# Designing a minibinder against Rhizophagus POP5

Let us begin with the surface the binder covered: a largely hydrophobic patch of helices, strands and loops, rich in aromatic side chains. It belongs to the ribonuclease P/MRP protein subunit POP5 from Rhizophagus. Every structure and binding effect here was predicted by computer, and none was measured.

The target sequence: MVRLKNRWLLFEVIFEDTFYVSSSSSSSPPSQKLEALSTRDVYSAIKDSVQINFGDYGVGCIAASISVKYFSPFTNIGVLRISRDHYHIVWGAMTFITQIKTRKCLIRVLHLGGTIKQCQLSAINYDRDQILLLRRQAELRGENT

The starting binder, 66 residues long: SEIEEIIRRLEALLELVKKKDKKGDLFGKVVEERIEDLIDLIRESPDDPEFLQLAADSIFDFVLSQ

Predicted complex (target, then binder):
């Protein structure tokens, strides 16, 4: 029996257009929500990035083992599985993505783990830490005055 | 400026990657070339420093996890 060793990547897609919501003050019409990303869109973007950066060799390495298990179009957080031997190719390819479906973006890897449960726990901790950071920044600016 | 500081950090990171890469390390060479391309892109067409800082941090996390 072959034991497959997997790694799980928790990731977030950050779009430039939603990141800059407060800075978009030109005379253009109100911002329109672009179509939400699907799991297939994310997978295709990752595979294309592997092809661009690592060629057919890279695609061959990951094709049998990569699986995007979850992606929320509301939070843009996702979880993918990849073999232990090739996670560095996928992580690199994700880091080098600069756009998906004509929207300028970046992908952050929030956690690398051996189980999906570790990724879920890390996502909870990430959300909590971001909330606490925002509260501290608000307190330091004296927004209560 | 904040853009220049981001570039300086990426250049320092590139130096670290170059020093760690062994002869014939194809993966490491691809990483070097991609970091160089990103530095050149930022110099030619700088974006908002806050977004570029997030991008640089992501690259740092990737490299340092290797």
């Amino acid at each position: 029996m072959v034991r497959l060793k997997n790694r799980w990547l928790l990731f977030e897609v950050i779009f430039e257009d939603t990141f800059y919501v407060s800075s978009s003050s030109s005379s253009s019409p109100p911002s329109q929500k672009l179509e939400a990303l699907s799991t297939r869109d994310v997978y295709s973007a990752i595979k294309d990035s592997v092809q661009i950066n690592f060629g057919d060799y890279g695609v061959g390495c990951i094709a049998a083992s990569i699986s995007v298990k979850y992606f929320s179009p509301f939070t843009n957080i996702g979880v993918l599985r990849i073999s232990r031997d090739h996670y560095h190719i996928v992580w690199g390819a994700m880091t080098f993505i600069t756009q998906i479906k004509t929207r300028k973006c970046l992908i952050r890897v929030l956690h690398l783990g051996g189980t999906i449960k570790q990724c879920q726990l890390s996502a909870i901790n990430y959300d909590r830490d971001q909330i606490l950071l925002l509260r501290r920044q608000a307190e330091l600016r004296g927004e209560n005055t | 400026s904040e853009i220049e500081e981001i570039i300086r950090r990426l250049e320092a990171l590139l130096e670290l990657v170059k020093k760690k890469d062994k002869k014939g390390d194809l993966f490491g060479k691809v990483v070097e070339e991609r970091i160089e391309d990103l530095i050149d892109l930022i110099r030619e067409s700088p974006d908002d420093p806050e977004f570029l800082q997030l991008a640089a941090d992501s690259i740092f996390d990737f490299v340092l996890s290797q």

The binder's second helix lay against target N53, F54, H88 and F96. Its third helix ran from target F19 and L106 across to W91, G92 and T95. Each candidate was built on the current lead, meaning the best design so far, and compared with it.

## F27->L

In the F27->L candidate, predicted recognition of the target equalled that of the starting design. Leucine, on the second helix, met target F54 and H88 as phenylalanine had, and binder L26 picked up target Y57. An aromatic ring seemed dispensable here. The starting design remained the current lead.

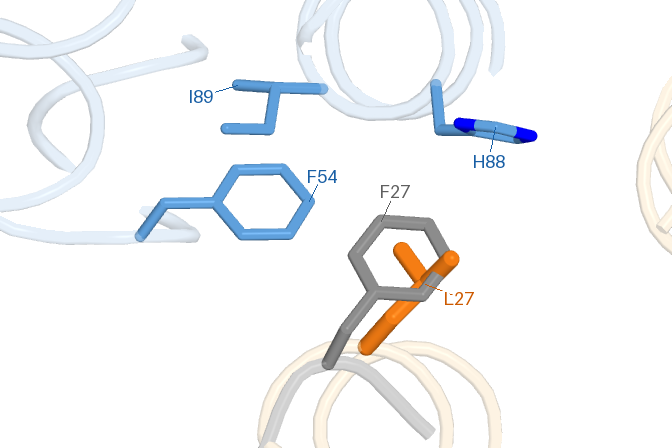
F27->L near target F54, H88 and I89, with the old side chain gray, the new one orange and target residues blue. Only one of the repeated predictions is pictured each time, with dashes for its possible hydrogen bonds; the text goes by what most predictions agree on, which may be fewer bonds.

## V30->I

For V30->I, the computed affinity showed no departure from the current lead. One turn further along that helix, isoleucine rested against target N53 and F54, just like valine. Its extra carbon found no new partner, and valine stayed.

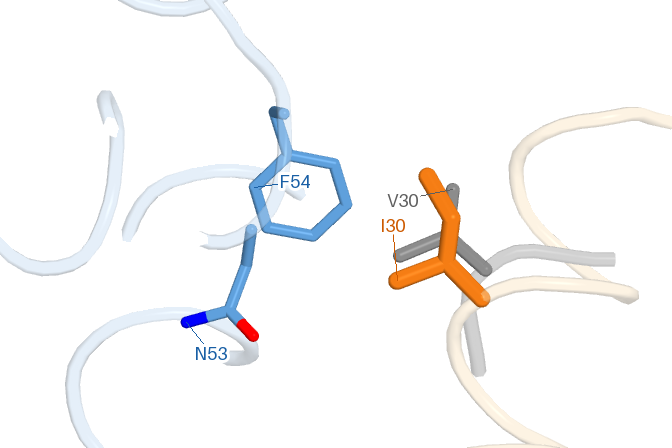
V30->I beside target N53 and F54.

## A55->E

With A55->E installed, the design was predicted to be a far inferior binder. Alanine, on the third helix, had only grazed target L106, and the glutamate candidate could not be placed reliably. A larger, charged group probably fitted badly into these hydrophobic surroundings. The swap was dropped.

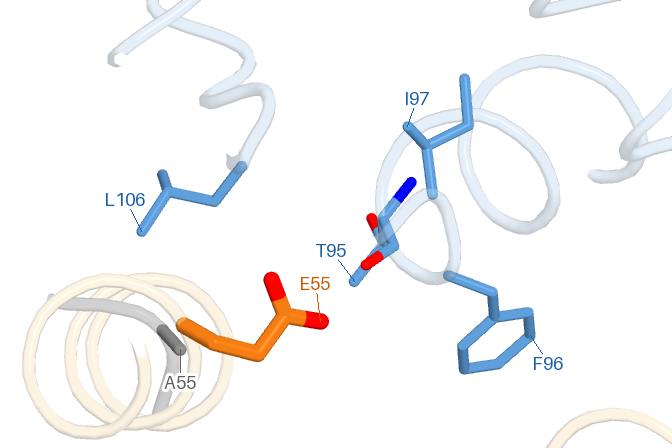
A55->E laid onto the earlier pose, near target T95, F96, I97 and L106.

## R34->Y

With R34->Y, the binder was expected to bind much less avidly. Arginine had reached from the second helix to lie against target F96, whereas tyrosine left the binding arrangement uncertain. Perhaps a rigid ring could not follow the path of the long, flexible chain. Arginine stayed.

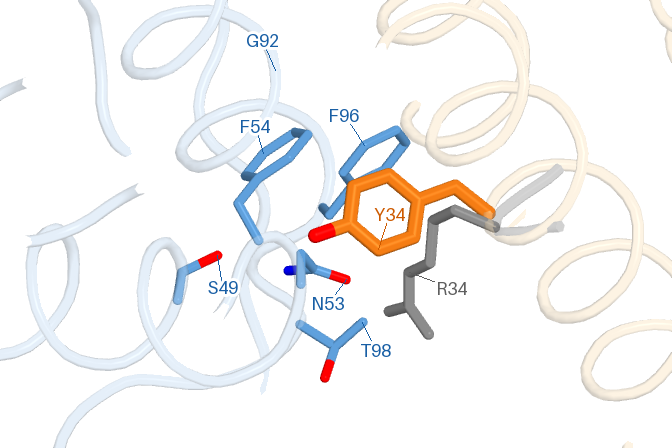
R34->Y superimposed on the earlier pose, with target N53, F54 and F96 nearby.

## R34->S and I59->L

We come to R34->S with I59->L, a candidate modelled to bind far more weakly than the current lead. Binder R34 had touched target F96, and I59, on the third helix, had touched target T95. No dependable complex emerged. Serine gave up reach and charge while leucine moved a branch point, and either could have been responsible. Neither was kept.

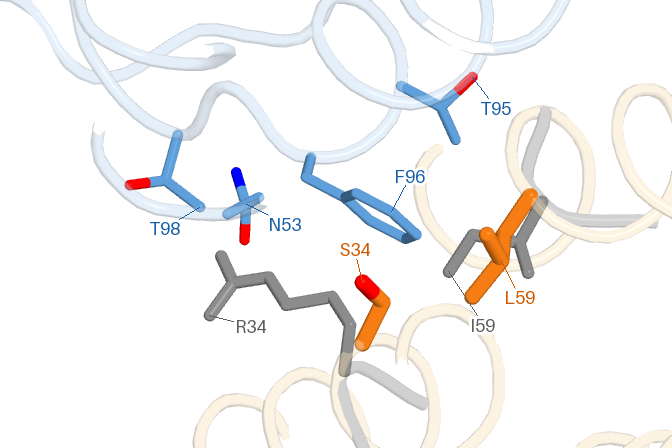
R34->S and I59->L laid onto the earlier pose, near target N53, T95, F96 and T98.

## I59->F

In the I59->F candidate, predicted recognition improved greatly. Phenylalanine kept isoleucine's contact with target T95 and extended to F96, which binder F62 now met as well. The broad ring plausibly filled space that isoleucine had left open, drawing an aromatic cluster together. This became the current lead.

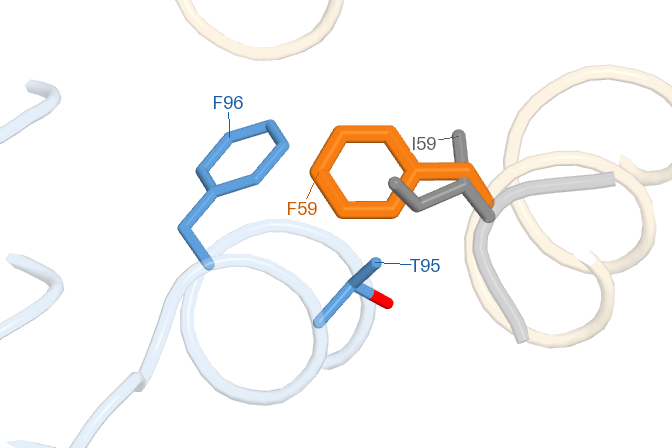
I59->F beside target T95 and F96.

## A55->G

The affinity forecast for A55->G was a steep decline from the current lead. Alanine's light brush with target L106 gave way to a complex too uncertain to interpret. So slight a contact hardly explained the loss, but glycine tends to loosen helices and may also have left a cavity. Alanine was retained.

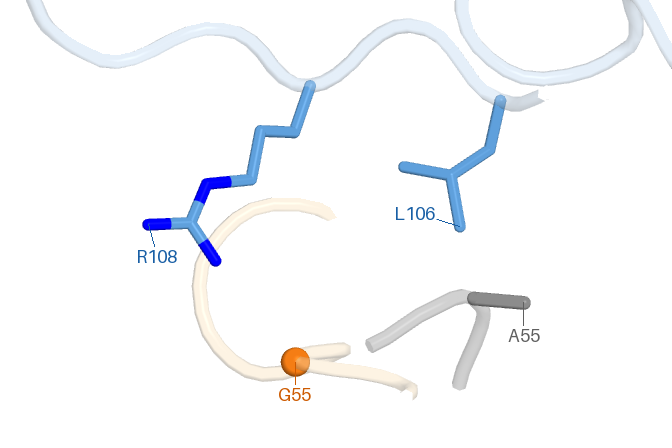
A55->G superimposed on the earlier pose, near target L106 and R108.

## F51->Y

Carrying F51->Y, the design was computed to be a much poorer binder. Phenylalanine, early in the third helix, had nestled among target E16, F19, C105 and L106. With tyrosine, the binder found no convincing placement. The added hydroxyl may have lacked room or a hydrogen-bonding partner in that pocket, and the swap was discarded.

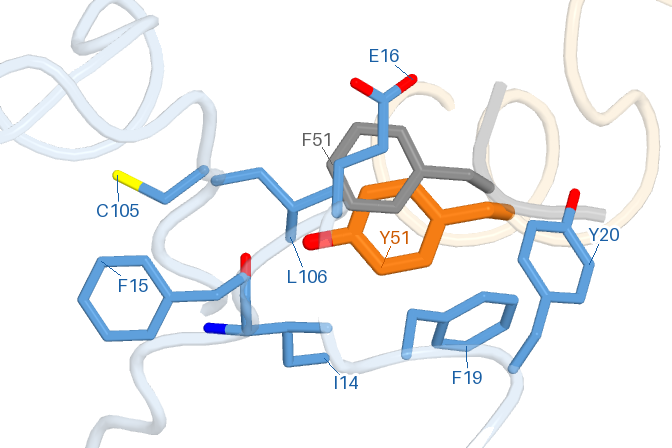
F51->Y laid onto the earlier pose, among target I14, E16, F19, C105 and L106.

## F27->M

With F27->M, the model suggested binding much as before. Methionine took over the ring's contacts with target F54 and H88, again suggesting that different hydrophobic shapes would serve. Target F96 gained binder V30 as a neighbour and lost F62. The current lead did not change.

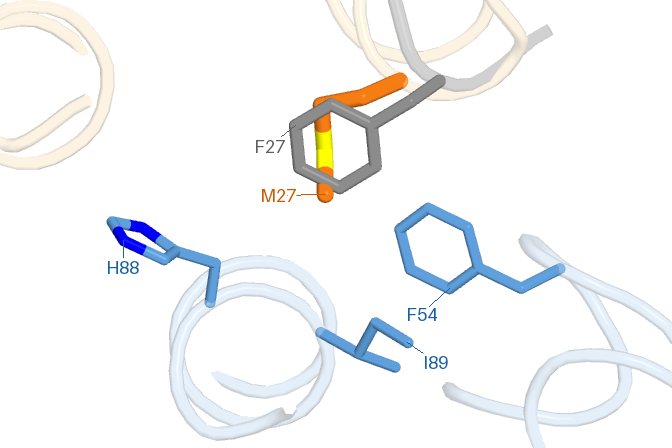
F27->M beside target F54, H88 and I89.

## R34->Y alongside F59

Evaluated in the design carrying F59, R34->Y was predicted to bind far more weakly. Here arginine both leaned on target F96 and hydrogen-bonded to N53, and tyrosine again produced no trustworthy arrangement. Arginine's hydrocarbon stem and polar tip seemed well matched to this mixed spot, so it stayed.

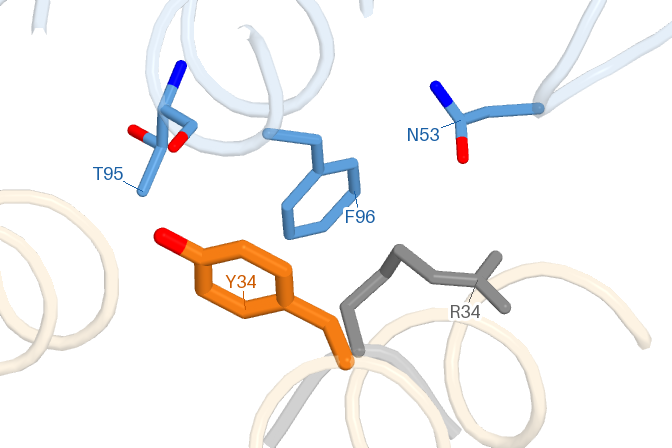
R34->Y superimposed on the earlier pose, near target N53, T95 and F96.

## R34->N and F62->Y

In the candidate combining R34->N and F62->Y, computed recognition was far poorer than in the current lead. Binder R34 had linked target N53 and F96, while F62, late in the third helix, had covered target W91, G92, T95 and F96. The new complex could not be modelled with confidence. Asparagine may have been too short, or the hydroxyl unwelcome, but the effects could not be separated. Both swaps were dropped.

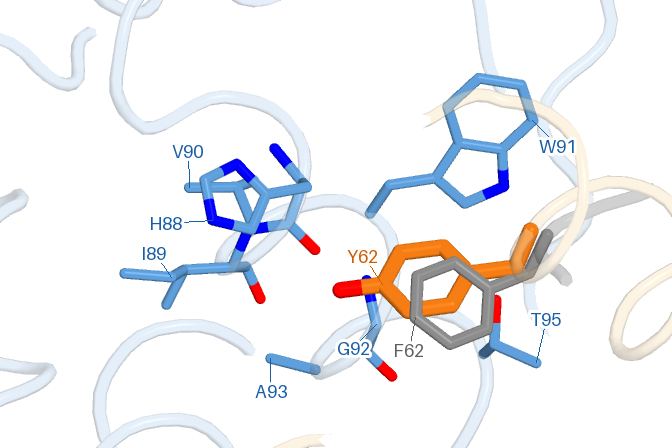
F62->Y laid onto the earlier pose, near target H88, W91, G92 and T95.

## F27->M and E50->R

For F27->M together with E50->R, predicted affinity improved over the current lead. Methionine kept target F54 and H88, and target F96 again traded binder F62 for V30. Arginine, near the start of the third helix, preserved glutamate's contact with target F19 and added a hydrogen bond to S23. Binder D48 also no longer sat close to the like-charged target E16.

Since F27->M alone had been neutral on this same lead, arginine was the likelier source of the gain, perhaps by making this end of the binder less acidic. Both swaps went into the new lead.

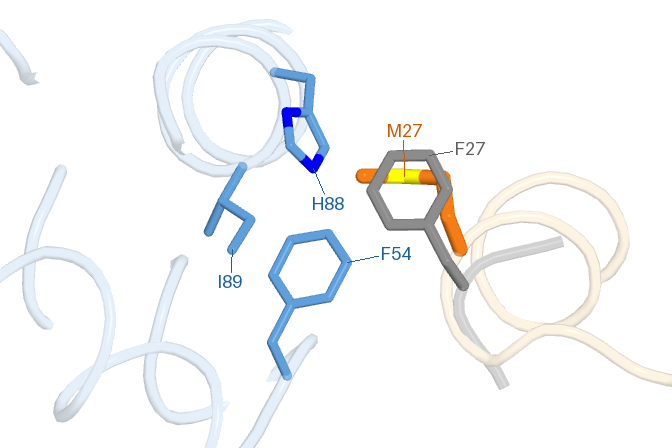
F27->M, one of the paired swaps, near target F54, H88 and I89.

## D48->N

With D48->N in place, the design was expected to be a superior binder. This residue sat in the loop before the third helix. Aspartate had skimmed target F19, and asparagine skimmed both F19 and E16, while binder F62 regained target F96. Such faint contacts explained little, but removing a negative charge near target E16 plausibly helped. This candidate became the current lead.

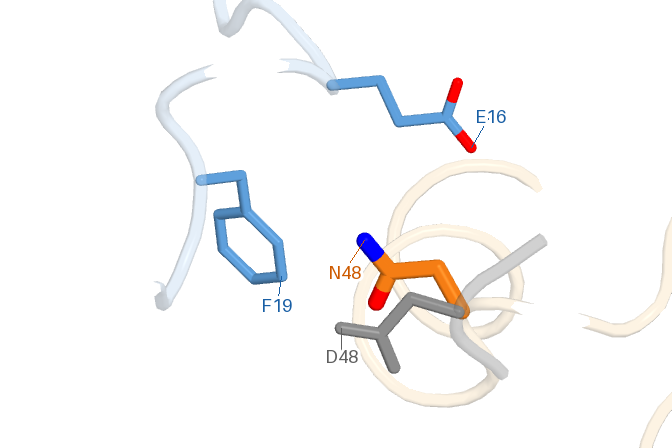
D48->N near target E16 and F19.

## A55->V and Q66->D

With A55->V and Q66->D, the binder was predicted to hold the target about as avidly as before. Valine made fuller contact with target L106 than alanine had, and the terminal residue 66 only brushed target H88 in either form. Binder L26 reached target Y57, and M27 reached target I89. The added contacts brought no net benefit, although the swaps might have offset each other. Neither was carried forward.

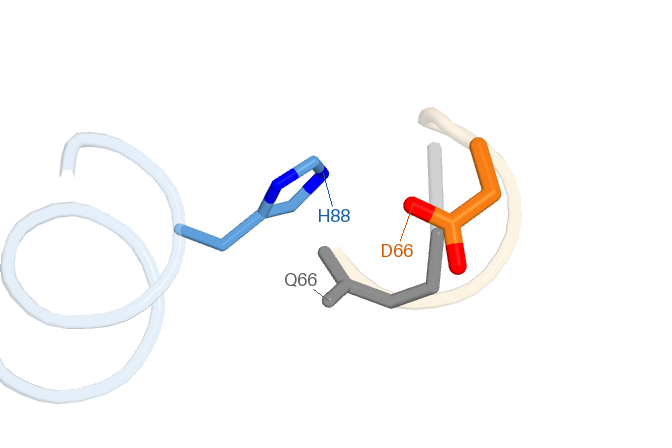
Q66->D, one of the paired swaps, near target H88.

## V30->I alongside M27, N48, R50 and F59

Evaluated in this setting, V30->I was modelled to bind about as strongly as the current lead. Isoleucine matched valine's contacts with target N53, F54 and F96, while binder L26 lost target F54 and binder F62 lost target F96. Extra bulk again seemed to offer nothing, and valine remained.

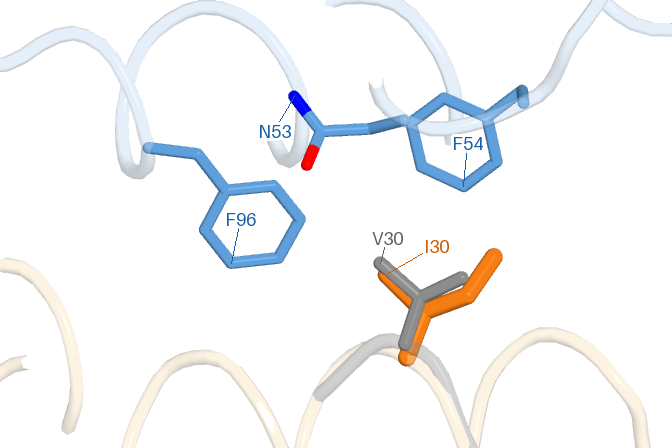
V30->I beside target N53, F54 and F96.

## F59->Y

In the F59->Y candidate, predicted recognition was on a par with the current lead. Tyrosine lay against target T95 and F96, as phenylalanine had. The ring was apparently what mattered, and a hydroxyl was tolerated here, unlike at binder position 51. Phenylalanine was kept.

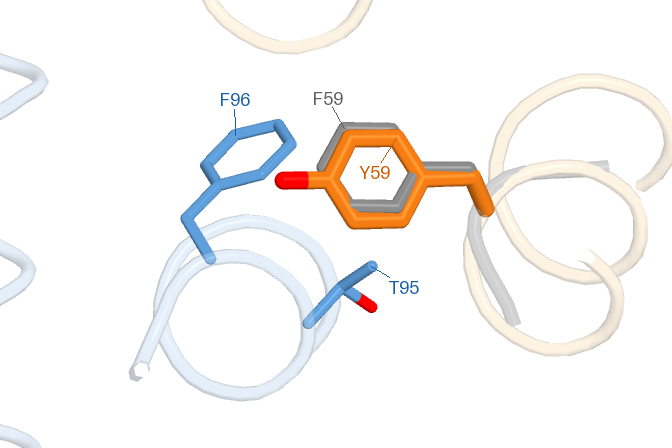
F59->Y beside target T95 and F96.

## V30->M and R50->V

The computed affinity for V30->M with R50->V declined from the current lead. Methionine held target N53 and F96 but lost valine's contact with F54. At position 50, arginine had by now been lying against target F19 and Y20, and valine reached only F19. Either loss, or the missing positive charge, could have mattered. Both swaps were set aside.

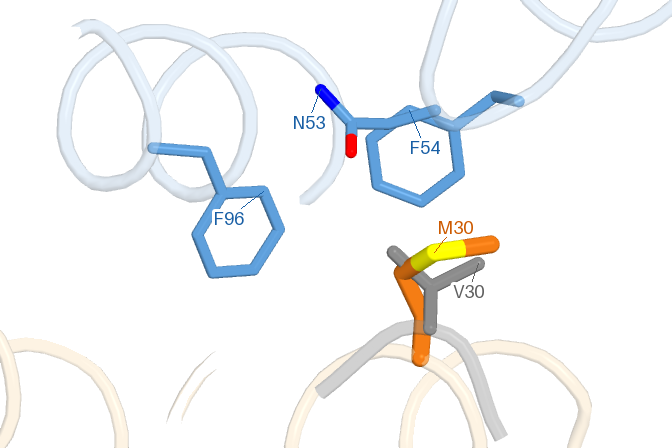
V30->M, one of the paired swaps, near target N53, F54 and F96.

## L54->V

With L54->V installed, the design was predicted to be an equivalent binder. Leucine, on the third helix, had touched target F19 and R108. Valine kept both and added L106, so a smaller hydrophobic side chain appeared sufficient. The current lead stood.

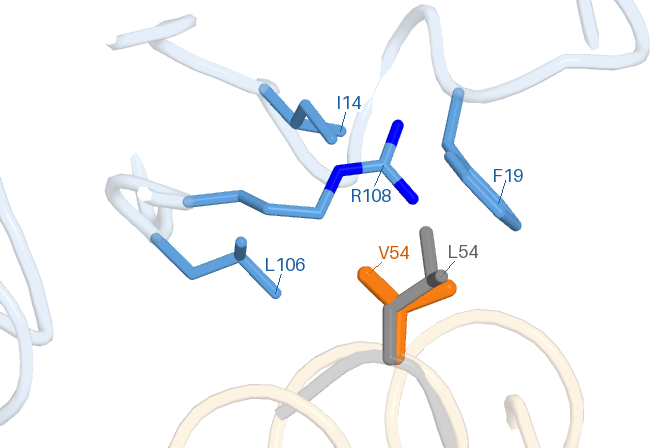
L54->V among target I14, F19, L106 and R108.

## What this target wants

The best design overall carried F27->M, D48->N, E50->R and I59->F. It was predicted to bind far better than the start, with a confidently modelled interface.

Its sequence: SEIEEIIRRLEALLELVKKKDKKGDLMGKVVEERIEDLIDLIRESPDNPRFLQLAADSFFDFVLSQ

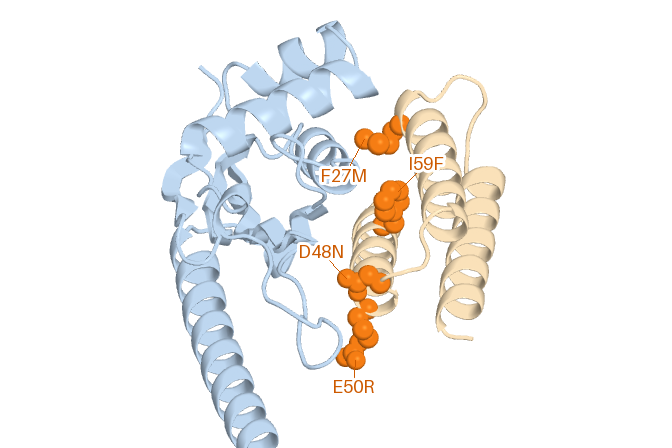
The whole final complex, with the target pale blue, the binder pale orange and the side chains that differ from the start as orange spheres.

The predictions favored an aromatic core on the binder's third helix. Position 59 did best with phenylalanine or tyrosine against target T95 and F96. Position 51 favored phenylalanine over tyrosine in the pocket formed by target I14, E16, F19, C105 and L106. Binder F62 covered target W91, G92, T95 and F96, with S65 also against W91, though F62 was never changed alone.

On the second helix, the predictions favored keeping R34, which bridged target N53 and F96. Every candidate that replaced it fared far worse, although only tyrosine was tested singly. Other hydrophobic positions were more forgiving: phenylalanine, leucine or methionine at 27, valine or isoleucine at 30, and leucine or valine at 54.

Near target E16, F19 and Y20, the predictions favored a less acidic binder, with asparagine at 48 and arginine at 50. Beside target L106, they favored a small hydrophobic residue at binder position 55, alanine or possibly valine, and weighed heavily against glutamate and glycine.